# Side-chain replacements in a minibinder against DNA polymerase epsilon subunit 3

The target, from Panagrellus redivivus: MSLPCNITNAEDVKLPMAPVLKIIKKAAGESHTFSNEFKVACSRAASVFMLQTVDIAVERSKKEGRATINPNDVIGAMEPLGHEDFQEKLRKALEAYRTKKAAKSAKKADK

The starting binder, of 81 residues: MSEEEEEKEELKKAMEKAIASVVSENLQLSIAETFIELAESDDPEEVLEKFPEKIKKNLEEAEEEIKEIVEEFEEELEEEE

Co-folded model of the target and the binder:
């Protein structure tokens, strides 16, 4: 199943700015205000990144003769996007996710 | 608008750009983490529901970096006086 391909509408994953602003104000001080330009810039950067990541990951899967994107396609997409620094963090996040998933399945399948 | 007020507004905009860069990188990481999980999940709605929590966690880890930007900016404002 190609789950990132099932999320073709970037609007569905649009940035929740209210929690973002709450955290930033905690760090910067409650007296600081942030312009609409700031909010739009963050939202647009996120939307562009989502579309670029899916596009590159799909191209990688096609080159390997696959119909579905796997986690390594997403990790590999970080290099041409200029985010090689994310790759180790994403590998660790993948392992954490698999560990949680395996633990959940073990409890469910415990006979 | 006075030159002093205009200079302070320009400094605030520079601070916002620096913070926007930190925020954007952390949001991008959260997006990539979500895509990783979506690629292996049997329940994509559950993964998407956790997206705000990933954002919160990653941005909370960046709080110190944001504080440093604000402090550096405050120092620049004092030097410009």
């Amino acid at each position: 199943m190609s789950l990132p391909c099932n999320i073709t509408n970037a609007e569905d994953v649009k940035l929740p700015m209210a929690p973002v602003l709450k955290i930033i104000k905690k760090a910067a001080g409650e007296s600081h205000t942030f312009s609409n330009e700031f909010k739009v810039a963050c939202s647009r950067a996120a939307s562009v990144f989502m579309l670029q990541t899916v596009d590159i990951a799909v191209e990688r899967s096609k080159k390997e003769g696959r119909a579905t994107i796997n986690p390594n396609d997403v990790i590999g997409a970080m290099e041409p996007l200029g985010h090689e620094d994310f790759q180790e963090k994403l590998r660790k996040a993948l392992e954490a996710y698999r560990t949680k998933k395996a633990a959940k399945s073990a409890k469910k399948a415990d006979k | 608008m006075s030159e002093e007020e205009e200079e302070k507004e320009e400094l605030k905009k520079a601070m916002e750009k620096a913070i926007a860069s930190v925020v954007s990188e952390n949001l991008q990481l959260s997006i990539a983490e979500t895509f990783i999980e979506l690629a292996e999940s049997d329940d994509p709605e559950e993964v998407l529901e956790k997206f705000p929590e990933k954002i919160k966690k990653n941005l909370e880890e960046a709080e110190e970096e944001i504080k440093e930007i604000v402090e550096e900016f405050e120092e620049e404002l004092e030097e410009e006086e």

The site is largely helical. The binder's first helix runs from target F34 and F38, past F49 and M50, to Y97 and R98, while its second lies along target I23 and A27. All structures and effects on binding described here come from computational prediction, not from experiment.

## E to Q at position 25, F to D at position 35, K to R at position 67

Predicted stability is unchanged, so the start remains the running best. Binder D35 retains target V74 but gives up M50, T53 and V54. The contacts do not explain why this loss is tolerated.

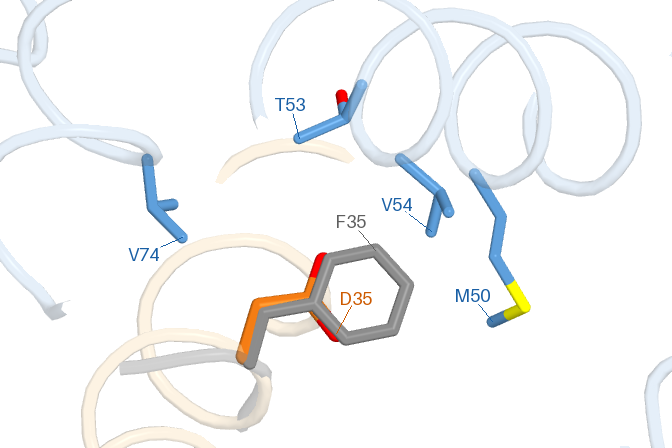
F to D at position 35, with the old side chain gray, the new orange, and target M50, T53, V54 and V74 blue. The close-ups each come from a single predicted structure, whose polar contacts are dashed; the text counts only contacts that most of the models share.

## E to W at position 16, F to M at position 35, K to E at position 56

The modelled complex is about as stable as before. Binder W16 trades hydrogen bonds with target S35 for broader packing, and binder E56 pairs with target K22, so gains may offset losses.

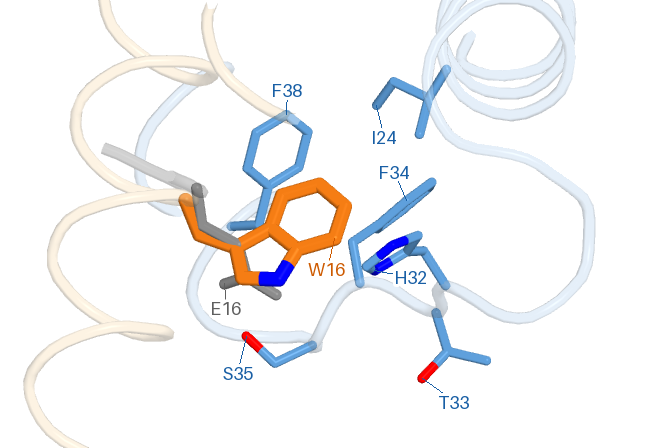
E to W at position 16, beside target F34, S35 and F38.

## Q to T at position 28, E to R at position 37

This design is predicted to destabilize the complex. Binder T28 still meets target F49 and F86 but loses the hydrogen bond to H83, perhaps because threonine is too short. Binder R37 stays against target Y97, though its reversed charge could also matter.

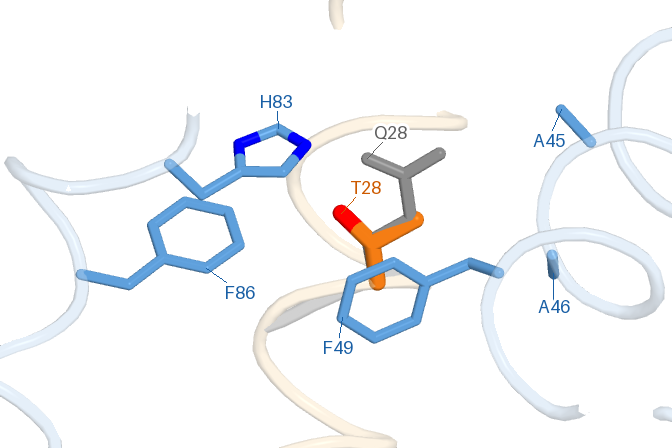
Q to T at position 28, beside target F49, H83 and F86.

## E to N at position 25, Q to W at position 28, E to Y at position 63

Computed stability holds level. Binder W28 hydrogen bonds to the backbone of target A45, possibly making up for the lost bond to H83. Binder Y63 forfeits a salt bridge with target K26.

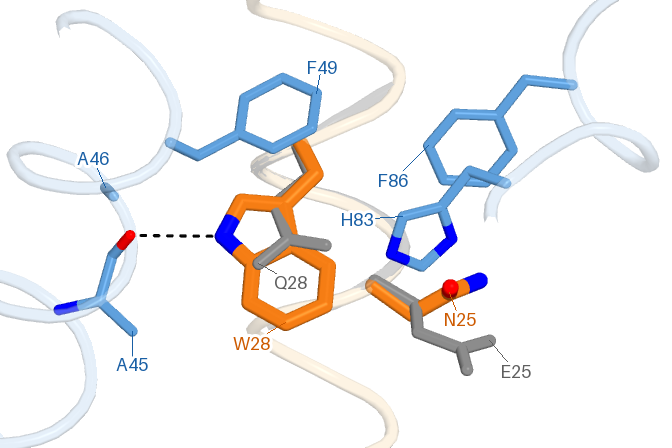
Q to W at position 28 and E to N at position 25, near target A45, H83 and F86.

## E to N at position 16, E to L at position 37, E to A at position 40

Together these are predicted to destabilize the complex. Binder N16 loses the hydrogen bonds to target S35 without tryptophan's added packing, and binder A40 loses the salt bridge to target R98 and the backbone bond to K101. Either loss could loosen the first helix.

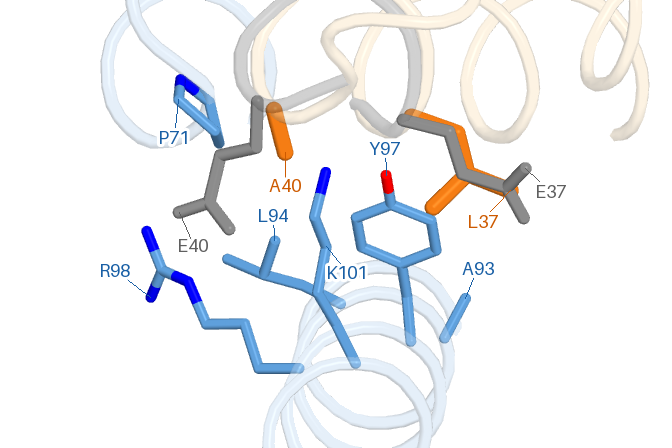
E to A at position 40 and E to L at position 37, near target Y97, R98 and K101.

## L to W at position 38, I to W at position 66, V to I at position 70

The prediction is a destabilized complex. Binder W38 settles against target L3, and binder W66 reaches target I23 and I24, while contacts with target H32 and K26 disappear elsewhere. The added bulk may disturb the surrounding fit.

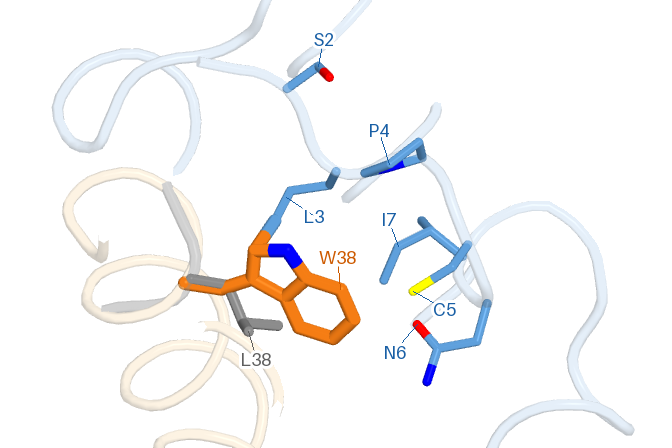
L to W at position 38, beside target residues S2 through I7.

## I to R at position 31, S to L at position 41

This pair is predicted to destabilize the complex severely. Binder I31 lies against target A46, F49 and M50, whereas arginine leaves F49 and bonds to the backbone of target V13. A charge in this nonpolar patch is the likely cost, although binder L41, which has no lasting contact, may contribute.

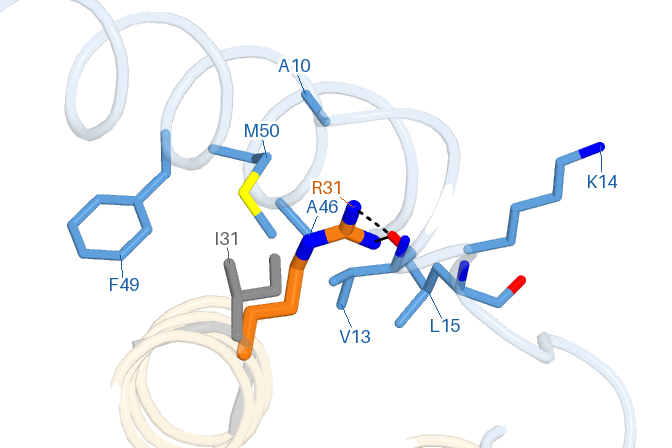
I to R at position 31, among target V13, A46, F49 and M50.

## M to T at position 15, V to A at position 23, L to V at position 59

These smaller residues are expected to destabilize the complex. Binder T15 leaves target H32, binder A23 only grazes target I24 and C42, and binder V59 loses target V20. Thinner hydrophobic packing is a plausible cause.

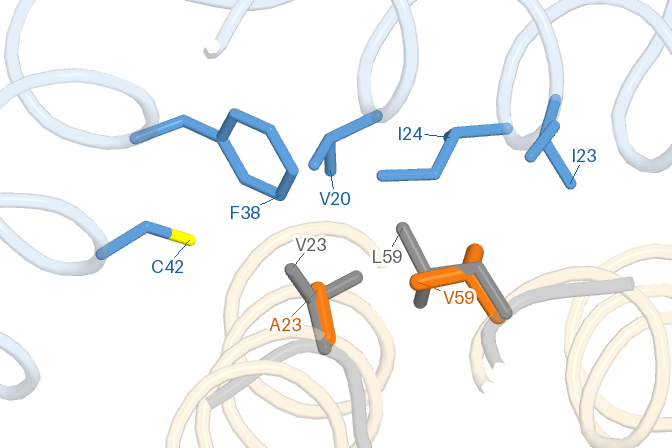
V to A at position 23 and L to V at position 59, near target V20, I24 and C42.

## S to K at position 41, L to V at position 48

Destabilization is predicted. Binder K41 gains a hydrogen bond to target T68, and binder V48 meets target L3. However, the backbone bond from binder E40 to target K101 disappears, which may outweigh those gains.

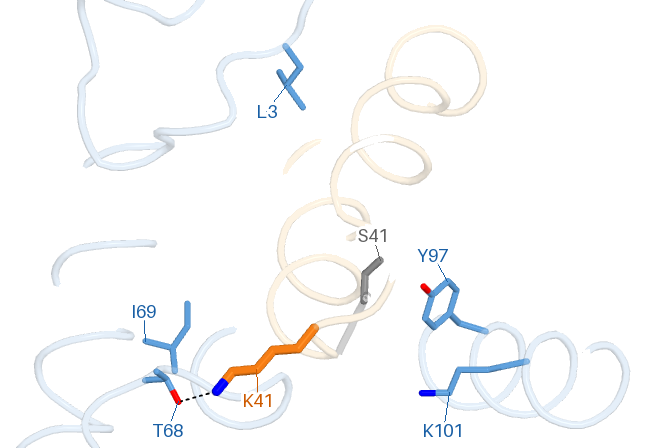
S to K at position 41, near target T68, Y97 and K101.

## A to V at position 20, E to A at position 25, I to W at position 36

This design is predicted to destabilize the complex greatly. Binder W36 loses target I75 and extends toward A93 and Y97, while binder V20 adds target A41 and C42. Either larger residue may crowd a space that the original fills well.

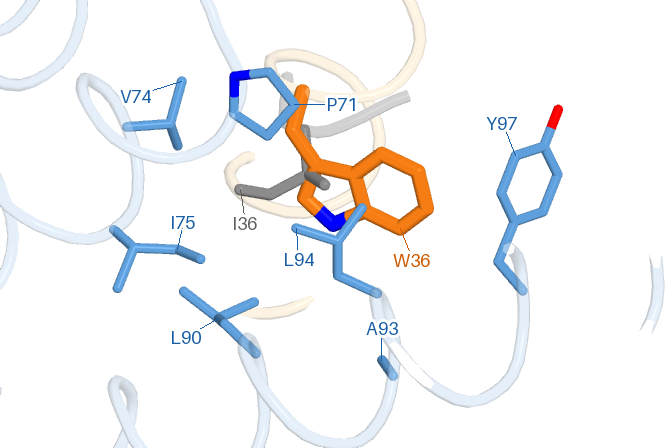
I to W at position 36, among target P71, I75, L94 and Y97.

## L to V at position 27, F to H at position 35, S to P at position 41

Predicted stability matches that of the start, still the running best. Binder H35 keeps target T53 and V74 and exchanges M50 and V54 for I7, again suggesting that this position accepts polar residues.

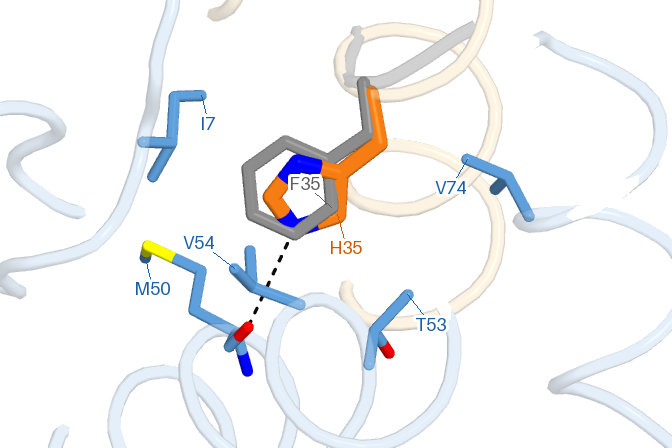
F to H at position 35, near target I7, T53 and V74.

## I to V at position 19, S to I at position 24

This pair is predicted to stabilize the complex and is carried forward as the running best. Binder S24 only brushes target C42 and A45, whereas isoleucine rests against both. Binder V19 keeps target F34 and F38 but loses target I24. Covering the nonpolar patch at target C42 and A45 probably helps, though neither replacement is tested alone.

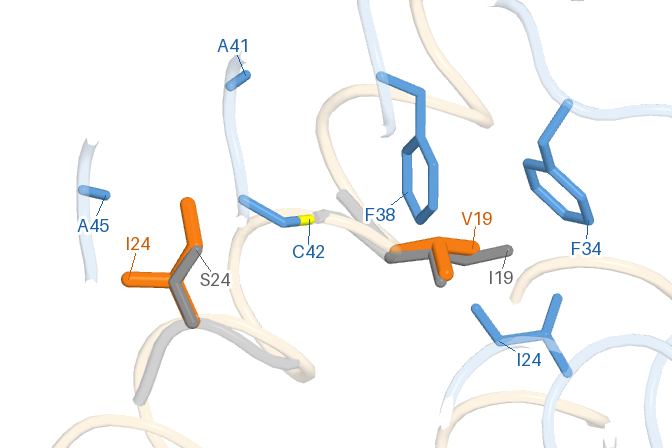
I to V at position 19 and S to I at position 24, near target F38, C42 and A45.

## K to H at position 13, Q to L at position 28, L to V at position 29

Relative to the new running best, these are predicted to destabilize the complex. Binder L28 keeps its neighbours but cannot hydrogen bond to target H83, echoing the threonine design. Binder V29 retains target F86 and K89, and binder H13 lies off the interface, making the missing bond the likelier cause.

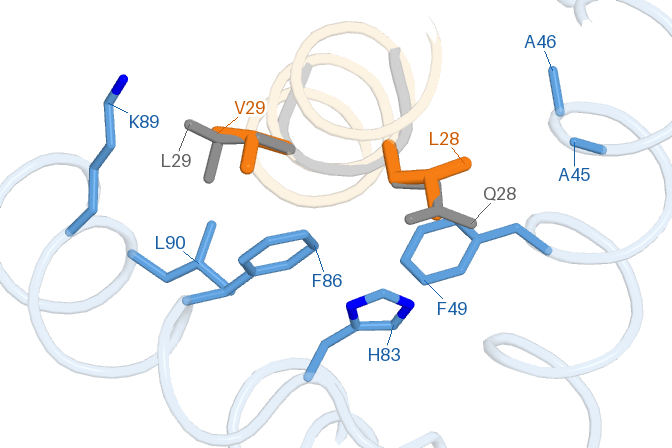
Q to L at position 28 and L to V at position 29, near target H83, F86 and K89.

## E to K at position 25, F to V at position 51, E to Q at position 60

No appreciable change in stability is predicted. Binder K25 turns a like-charge approach to target D85 into a salt bridge, but binder V51 loses target L15. The effects may cancel.

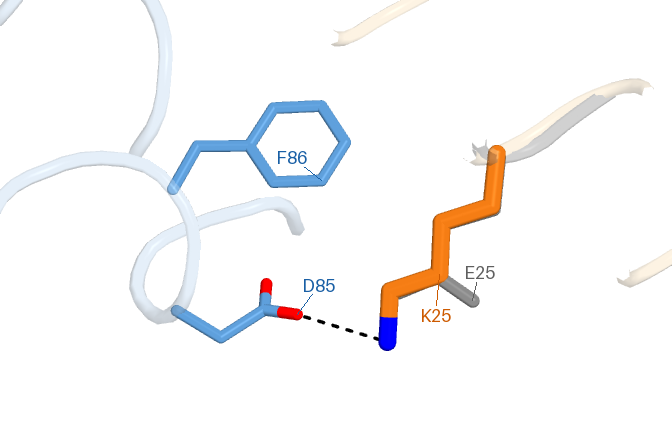
E to K at position 25, beside target D85 and F86.

## E to K at position 9, E to A at position 63, E to D at position 74

These replacements are predicted to stabilize the complex, and all join the running best. The contacts offer no clear reason: binder K9 has no lasting partner, binder A63 loses the salt bridge to target K26, and binder D74 preserves a hydrogen bond to target H32.

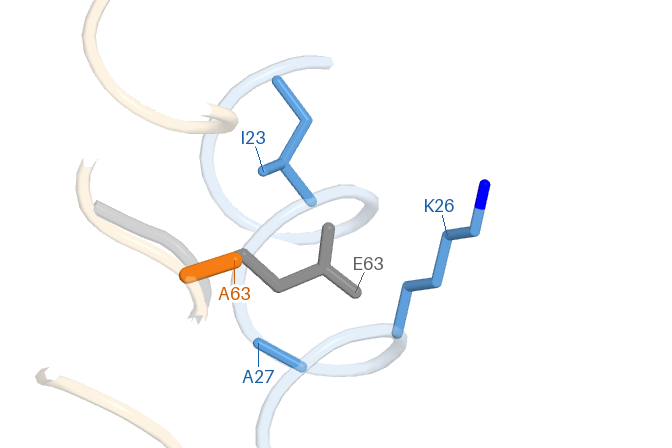
E to A at position 63, near target I23, K26 and A27.

## Q to E at position 28, L to F at position 29, E to K at position 72

In the model, stability stays about the same. Binder E28, similar in length to glutamine, keeps the hydrogen bond to target H83. Binder F29 adds target L90 without evident benefit.

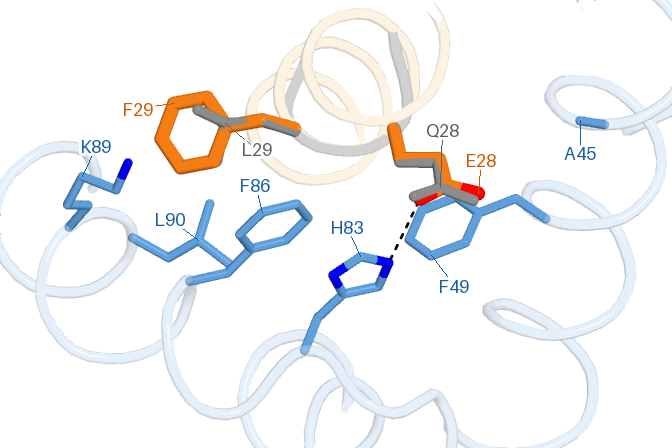
Q to E at position 28 and L to F at position 29, near target H83, F86 and L90.

## A to E at position 18, F to L at position 35

The predicted effect is neutral. Binder E18 sits outside the interface, and binder L35 keeps target T53, V54 and V74 while releasing M50, so an aromatic ring appears dispensable.

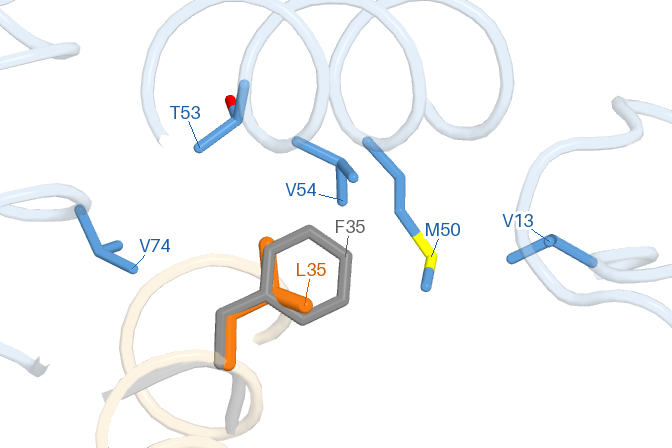
F to L at position 35, near target M50, T53, V54 and V74.

## Q to E at position 28, F to L at position 35

Computed stability is essentially unaltered, and the running best stands. Binder E28 still bonds to target H83, and binder L35 preserves most of phenylalanine's packing, consistent with both being conservative replacements here.

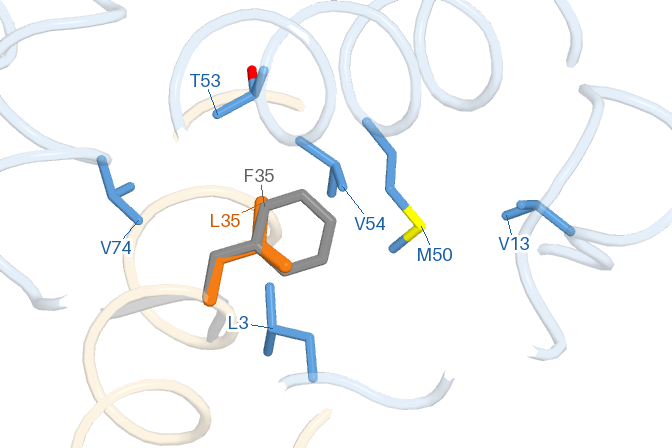
F to L at position 35, with target L3, M50, V54 and V74.

## The overall best design and what the target wants

The overall best design: MSEEEEEKKELKKAMEKAVASVVIENLQLSIAETFIELAESDDPEEVLEKFPEKIKKNLEEAAEEIKEIVEEFDEELEEEE

It carries E to K at position 9, I to V at position 19, S to I at position 24, E to A at position 63 and E to D at position 74. Together these are predicted to stabilize the complex greatly relative to the start, and the interface is modelled with confidence.

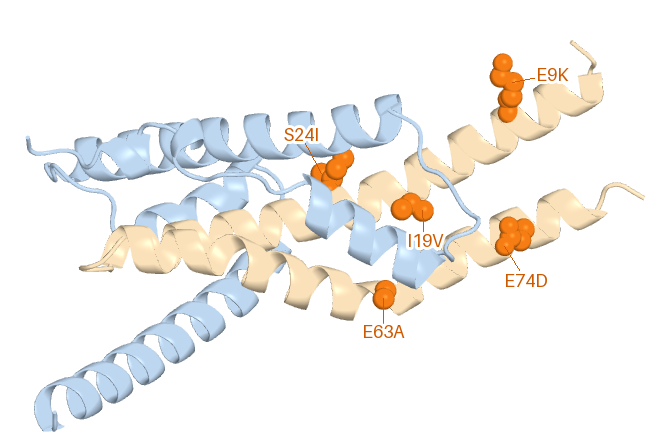
The final complex, with the target pale blue, the binder pale orange and the replaced side chains as orange spheres.

The predictions favor a closely fitted nonpolar face on the binder's first helix, although each positional preference is inferred from combined replacements. Binder V23 and I24 cover the region around target C42, binder I31 meets target F49 and M50, and binder I36 fits among target P71, I75 and L94.

They also favor polar anchors: binder E16 at target S35, unless broad packing substitutes; a hydrogen-bonding side chain with enough reach at binder position 28; and binder E40 at target R98 and K101. Binder positions 25 and 35 tolerate varied chemistry, and the salt bridge from position 63 appears unnecessary.

The predictions argue against charge at binder position 31, shrinking positions 15, 23 and 59 together, and added bulk at positions 20 and 36 or at 38, 66 and 70.